Minibinder variants against a Staphylococcus pathogenicity island protein

A phenylalanine on a loop marks one end of an otherwise largely helical site on the target, a pathogenicity island protein from Staphylococcus. The starting binder has 77 residues in three helices. All structures and binding outcomes here are computed predictions, not measurements.

Target sequence: MSLLESAKESVKETARKDAEFIKLECLKHEMKSDVISMISKEKQSLKQYNDDFENLIQAIFELKGTLIFGFEGKTADAMVETMGKYHSKVVEDQKAIESCIRSCKTYDGWL

Starting binder: MSAEEVSKNALSDFADRIEERVDNPDASKFQIYLELDFIDIMAQVNIDQSELSEEFKEDLREIKERVEELRERAERR

The predicted pose of the binder on its target:
């Protein structure tokens, strides 16, 4: 084998290794991009749930006067208590959603 | 207009507003479920009150049935 042919084989082997390295780096970048896209979609969905809870809270307050209008005693107390329990549950779920959104920011920064 | 009639009309009007959105794929299904749950709970709280008229309670039972129909329509969407 001549020195020229030995040098050609060395260049081919280096090019093969470089091409394989580039392919692995592209796959790594694609995987990272896919994970970021998945996190972004989940974060948007959680934000929509949070908005839906806010809209419900406003609807509860809008109906409160109408629903308890003219009622007295036990009936009015039962409605106010039930609205309060429902509102507290909605706020609790809203706080859980906000915590999940915060975790998405931390994970995104970690990647 | 009595408190019972006003309250029945308010719950029915809220259900009407949900029905306007229930078949629309752009409307949030989750928000619709939350609103339907609220109507159902408020109807049941009034049904449970012994001092309220049986006519009103029957109207509220009809609203609860409507809530279930709307829930099924939202699920089929």
């Amino acid at each position: 084998m001549s020195l020229l042919e030995s040098a050609k084989e060395s260049v081919k082997e280096t090019a093969r290794k470089d091409a394989e390295f580039i392919k692995l780096e592209c796959l790594k970048h694609e995987m990272k991009s896919d994970v970021i896209s998945m996190i972004s979609k989940e974060k948007q969905s959680l934000k929509q749930y949070n908005d839906d809870f806010e809209n419900l809270i406003q609807a509860i307050f809008e109906l409160k006067g109408t629903l308890i209008f003219g009622f007295e005693g036990k009936t009015a107390d039962a409605m106010v208590e039930t609205m309060g329990k429902y509102h507290s549950k909605v706020v609790e779920d809203q706080k859980a959603i906000e915590s999940c959104i915060r975790s998405c920011k931390t994970y995104d920064g970690w990647l | 207009m009595s408190a019972e009639e006003v309250s029945k009309n308010a719950l029915s009007d809220f259900a009407d507003r949900i029905e306007e959105r229930v078949d629309n794929p752009d409307a949030s299904k989750f928000q619709i479920y939350l609103e339907l749950d609220f109507i159902d709970i408020m109807a049941q709280v009034n049904i449970d009150q012994s001092e309220l008229s049986e006519e009103f309670k029957e109207d509220l039972r009809e609203i609860k049935e409507r809530v279930e129909e709307l829930r099924e329509r939202a699920e089929r969407r």

Mutations are always in the binder. Each variant is made from, and compared with, the best design so far, called the parent.

The first variant combines V6Q, S28R and F38M. In the parent, V6 on helix 1 touches target F69, loop residue S28 hydrogen-bonds to target D52, and F38 on helix 2 lies against target I60, L63, L67 and Y86. The predicted result is a large loss of binding. No reliable pose emerges; losing the central aromatic ring may contribute.

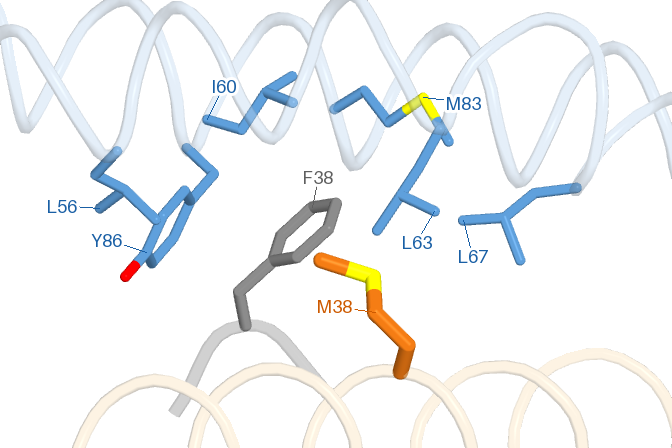
Binder F38M overlaid on the parent's pose near target I60, L63, L67 and Y86, with the old side chain gray, the new one orange and target residues blue. In every panel, a dashed line is a polar contact in that particular model; a bond that most other predictions lack is treated as absent in the text.

S28N alone changes the serine bonded to target D52. This binder is predicted to stick less well than the parent. Its placement is uncertain, but the short hydroxyl plausibly reaches the aspartate at a geometry an amide cannot match.

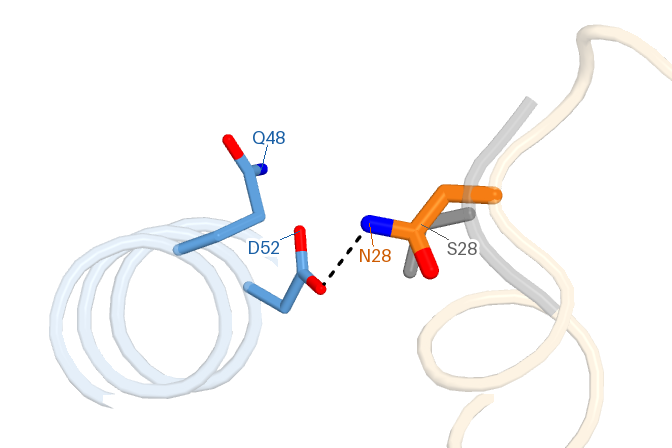
Binder S28N with target Q48 and D52.

N46M replaces a helix 2 asparagine that only grazes target F71, T75 and M79. The mutant looks like an improvement in predicted binding and becomes the parent. Methionine settles against target F71 and M79, probably filling a greasy gap, while binder V6 gains target T66 and binder F38 gains target M83.

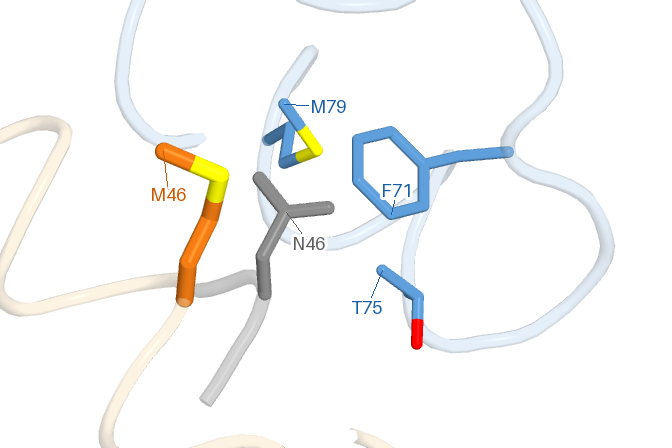
Binder N46M with target F71, T75 and M79.

E4M, F14M and Q31H come together. E4 touches target F71, F14 rests on target A59 and L63, and Q31 meets target D52 and hydrogen-bonds to target N55. The combination severely impairs predicted binding. Without a dependable pose, the cause cannot be assigned.

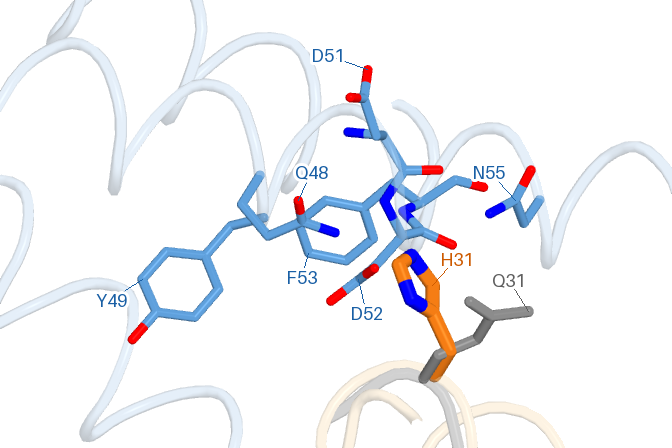
Binder Q31H overlaid on the parent's pose near target D52 and N55.

L11F, Q31N and F56Q alter residues touching target L67, the D52/N55 pair and F71, respectively. Computed binding shows a large loss. Binder F11 still meets target L67, but the shorter N31 no longer reaches target N55, and Q56 on helix 3 leaves target F71. Backbone-involving hydrogen bonds with target L67 and Y86 also vanish, and a new salt bridge from binder R17 to target E62 apparently cannot compensate.

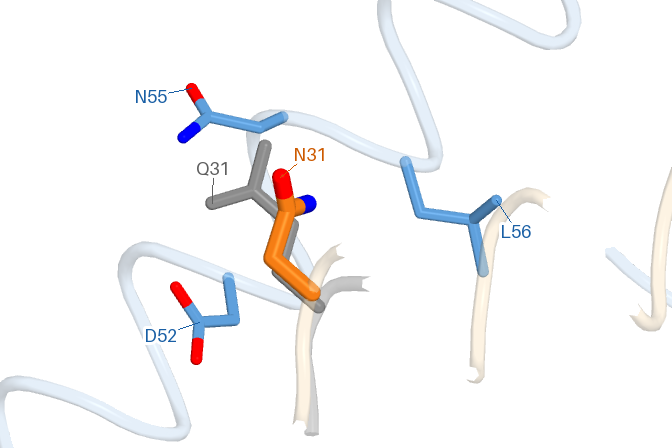
Binder Q31N with target D52, N55 and L56.

S7E and R71T change a helix 1 serine, which touches target F71 and bonds to the backbone of target L67, and a helix 3 arginine without stable contacts. This binder is expected to hold less well than the parent. Glutamate lies against both target residues but loses the hydrogen bond, probably because a carboxylate cannot donate one.

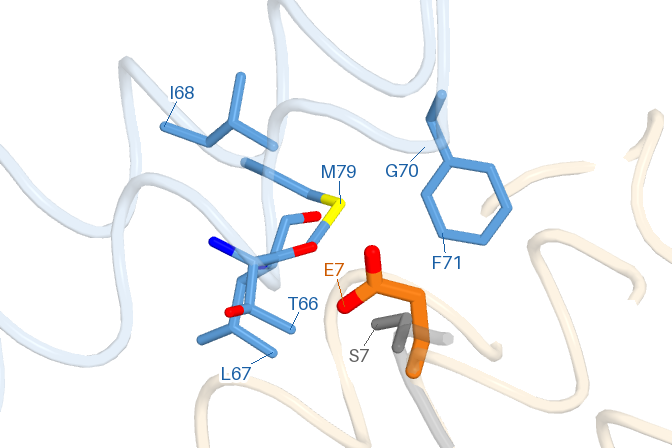
Binder S7E with target L67 and F71.

L52N replaces a loop leucine resting on target F71 and T75. In the prediction, it looks like a step backward. Asparagine only brushes these residues, suggesting that this spot needs nonpolar bulk.

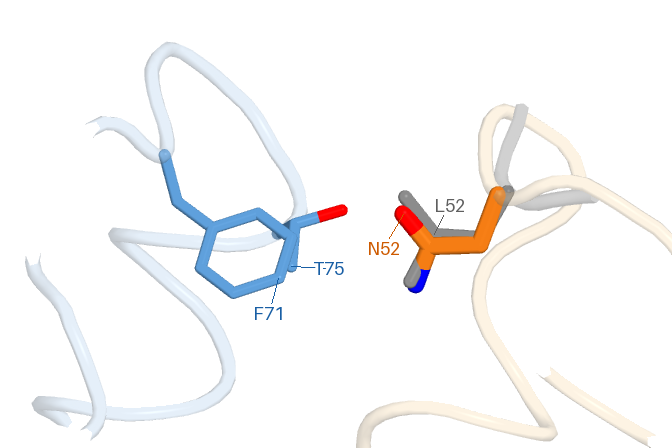
Binder L52N with target F71 and T75.

N9E, F30L and L34W are next. N9 has no lasting contact. On helix 2, F30 touches target Y49, D52 and F53, while L34 touches target F53 and L56 and makes a backbone hydrogen bond to target Y86. The set improves predicted binding and is carried forward. W34 keeps the leucine's contacts and L30 retains only target Y49; binder F38 and I41 gain contacts as helix 1 loses some. A smaller residue at 30 may make room for tryptophan one turn away, though no mutation is tested alone.

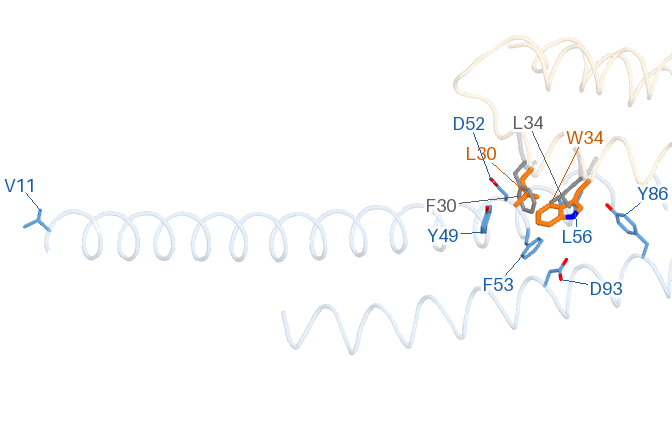
Binder L34W and F30L with target Y49, F53, L56 and Y86.

S7R, L30K and Q31K put positive charges on residues touching target F71, Y49 and N55, respectively. The result is a predicted loss relative to the parent. R7 bonds to the backbone of target L67 and F69, K30 pairs with target D93, and K31 touches target N55 and L56. Lost packing may outweigh these gains: binder A3 leaves target G70 and F71, and binder W34 leaves target F53.

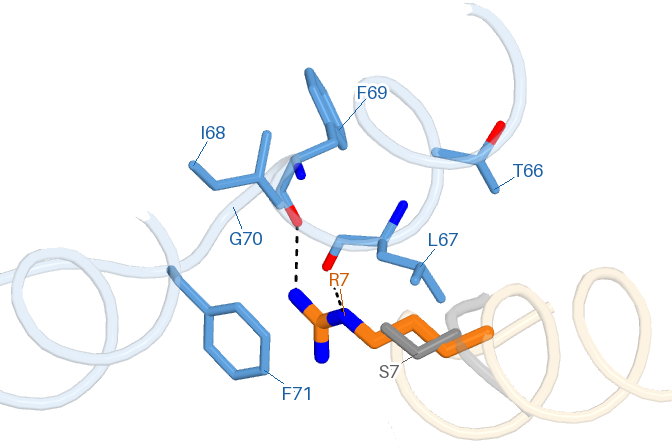
Binder S7R with target L67, F69 and F71.

F14Y, F38N and E51D change a ring on target A59, I60 and L63, a ring amid target I60, L63, K64, M83 and Y86, and a loop glutamate bonded to target T75. This binder is predicted to stick far worse than the parent. It has no trustworthy pose, but a small polar residue in the hydrophobic center is a likely liability.

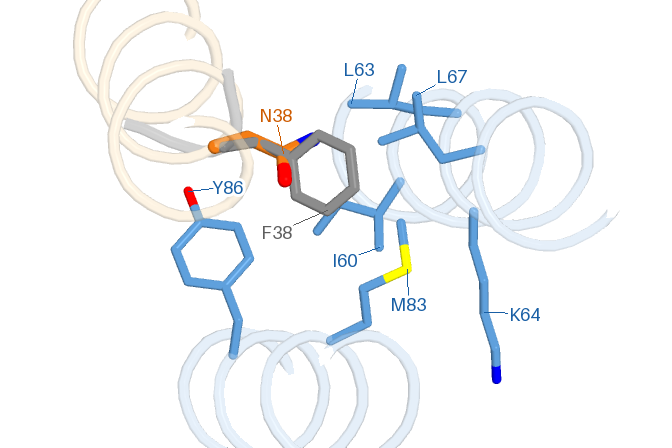
Binder F38N with target I60, L63, M83 and Y86.

S7V and V45Y replace the serine beside target F71 and a helix 2 valine against target A78, M79 and T82. The mutant looks like a long step backward in computed binding. Its position is unresolved; tyrosine may be too large for the valine's niche.

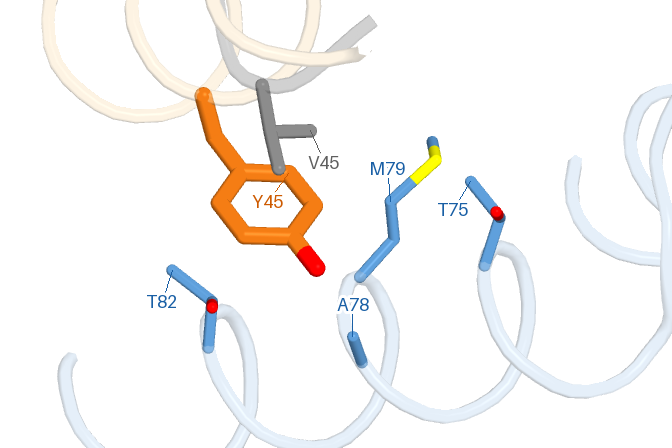
Binder V45Y with target A78, M79 and T82.

A10F, L30Y and I41Y add rings where the parent touches target T66, Y49 and the T82/Y86 pair, respectively. Together they sharply weaken predicted binding. Crowding is a reasonable guess, with no reliable structure to confirm it.

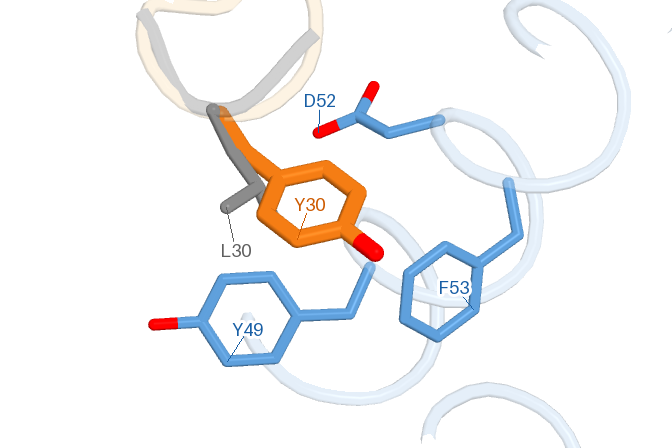
Binder L30Y overlaid on the parent's pose near target Y49, D52 and F53.

E35D shortens a helix 2 glutamate that skims target L56, A59 and Y86. The modelled result is a large loss of binding, with no settled pose. Such light contacts do not explain it, although aspartate's poorer helix propensity could matter.

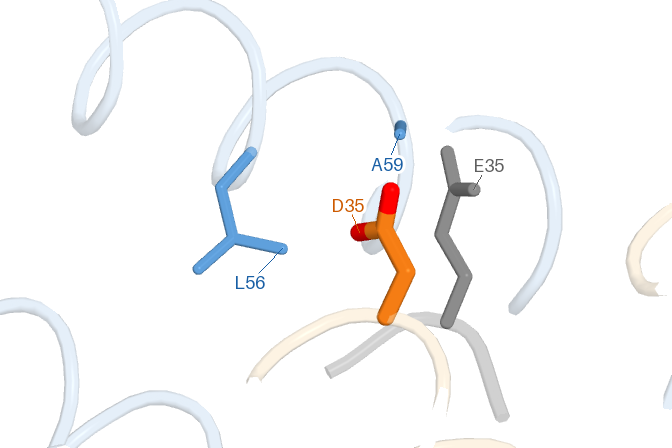
Binder E35D with target L56 and A59.

Y33L and D37L change two helix 2 residues lacking stable target contacts. This binder is predicted to stick better than the parent and replaces it. L33 stays off the interface, while L37 rests on target Y86 and binder F38 gains target L67. Covering the tyrosine with a nonpolar side chain may help, but the two mutations are not separated.

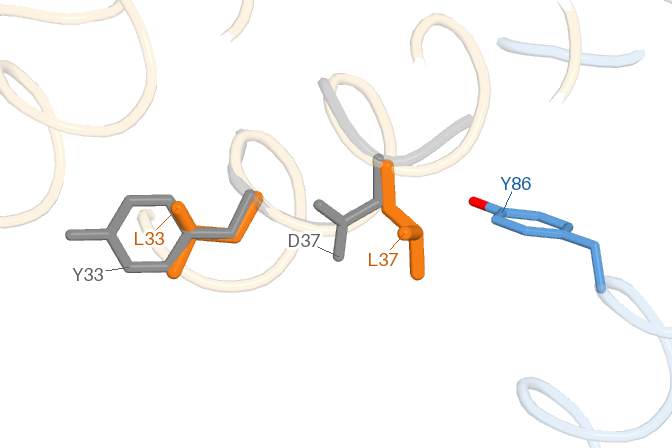
Binder D37L and Y33L with target Y86.

E4N and A10L alter helix 1, where E4 now grazes target F71 and A10 grazes target L63, T66 and L67. The mutant looks like a major setback for predicted binding. N4 remains marginal and L10 packs against all three of its neighbors, so the contacts leave the loss unexplained.

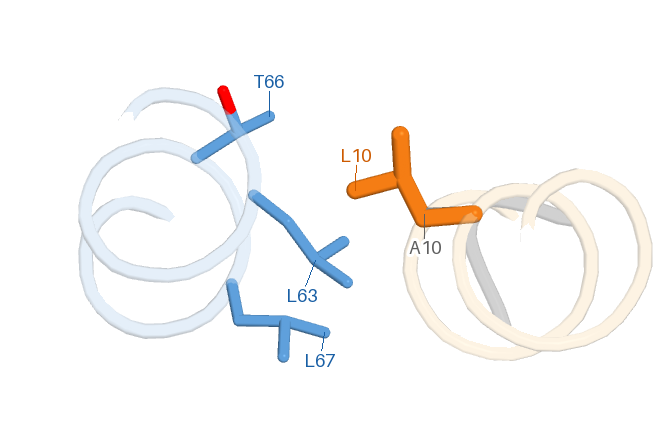
Binder A10L near target L63, T66 and L67, with the parent overlaid on the new pose.

A10F, W34E and E35T change that same alanine, a tryptophan now spanning target F53, L56, Y86, K89, V90 and D93, and a glutamate on target L56. They greatly impair modelled binding. No clear pose results; glutamate at 34 would plausibly give up broad packing and repel target D93.

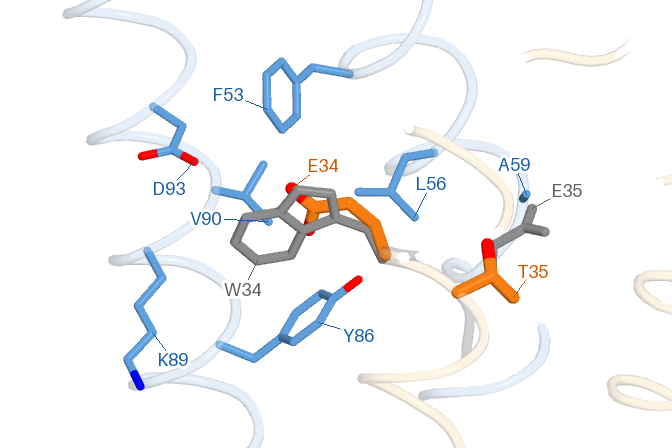
Binder W34E and E35T overlaid on the parent's pose near target F53, L56, Y86 and D93.

F14L, Q31L and W34L replace the ring on target A59, I60 and L63, the glutamine on target N55 and L56, and that same tryptophan. The predicted result is a large loss. L14 only brushes target L63, L31 trades target N55 for D52, and L34 no longer reaches target K89, V90 or D93. Leucines probably cannot fill the space the two aromatics occupied.

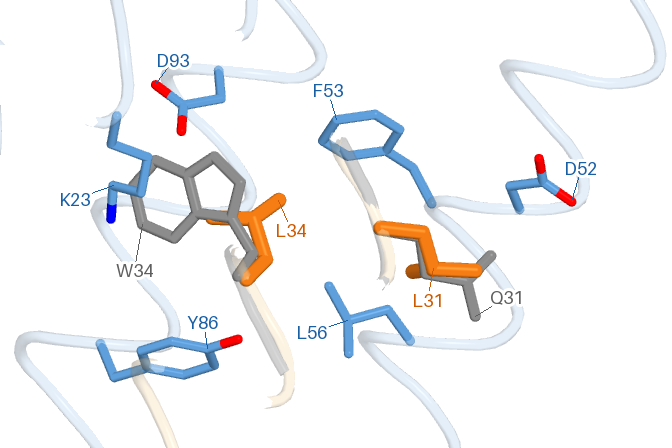
Binder W34L and Q31L near target D52, F53, L56 and Y86, with the parent overlaid on the new pose.

The best design carries N9E, F30L, Y33L, L34W, D37L and N46M. It has a confidently modelled interface and is predicted to bind far better than the start.

Final binder: MSAEEVSKEALSDFADRIEERVDNPDASKLQILWELLFIDIMAQVMIDQSELSEEFKEDLREIKERVEELRERAERR

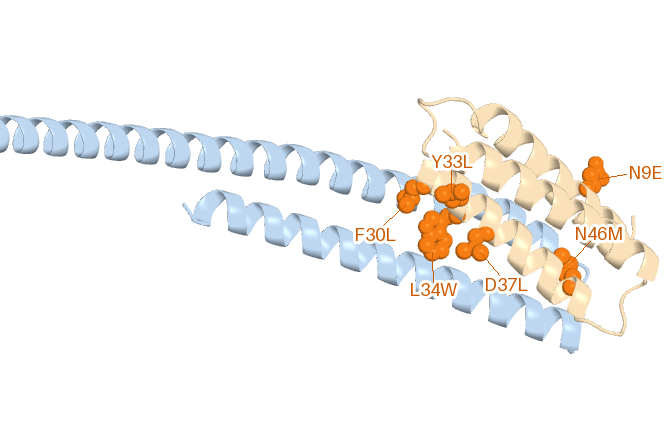
The final complex, with the target pale blue, the binder pale orange and side chains that differ from the start as orange spheres.

The predictions favor a continuous hydrophobic face along binder helix 2. Large aromatics sit at 34, between target F53, L56 and Y86, and at 38, against target I60, L63 and L67. Aliphatic side chains surround them: leucine at 30, leucine and isoleucine at 37 and 41 over target Y86, methionine at 42 and a compact valine at 45. Binder F14 adds a ring from helix 1. Much of this rests on contacts and combined mutations; the cleanest evidence is for nonpolar side chains at binder 46 and 52, beside target F71.

At the edges, the predictions favor keeping binder S28 for its hydrogen bond to target D52, E35 rather than aspartate and, more tentatively, Q31 and small residues at 7 and 10. They argue against shrinking the central aromatics, putting polar groups into the hydrophobic face, or adding rings at 10, 41 and 45. Extra contacts alone do not guarantee better predicted binding.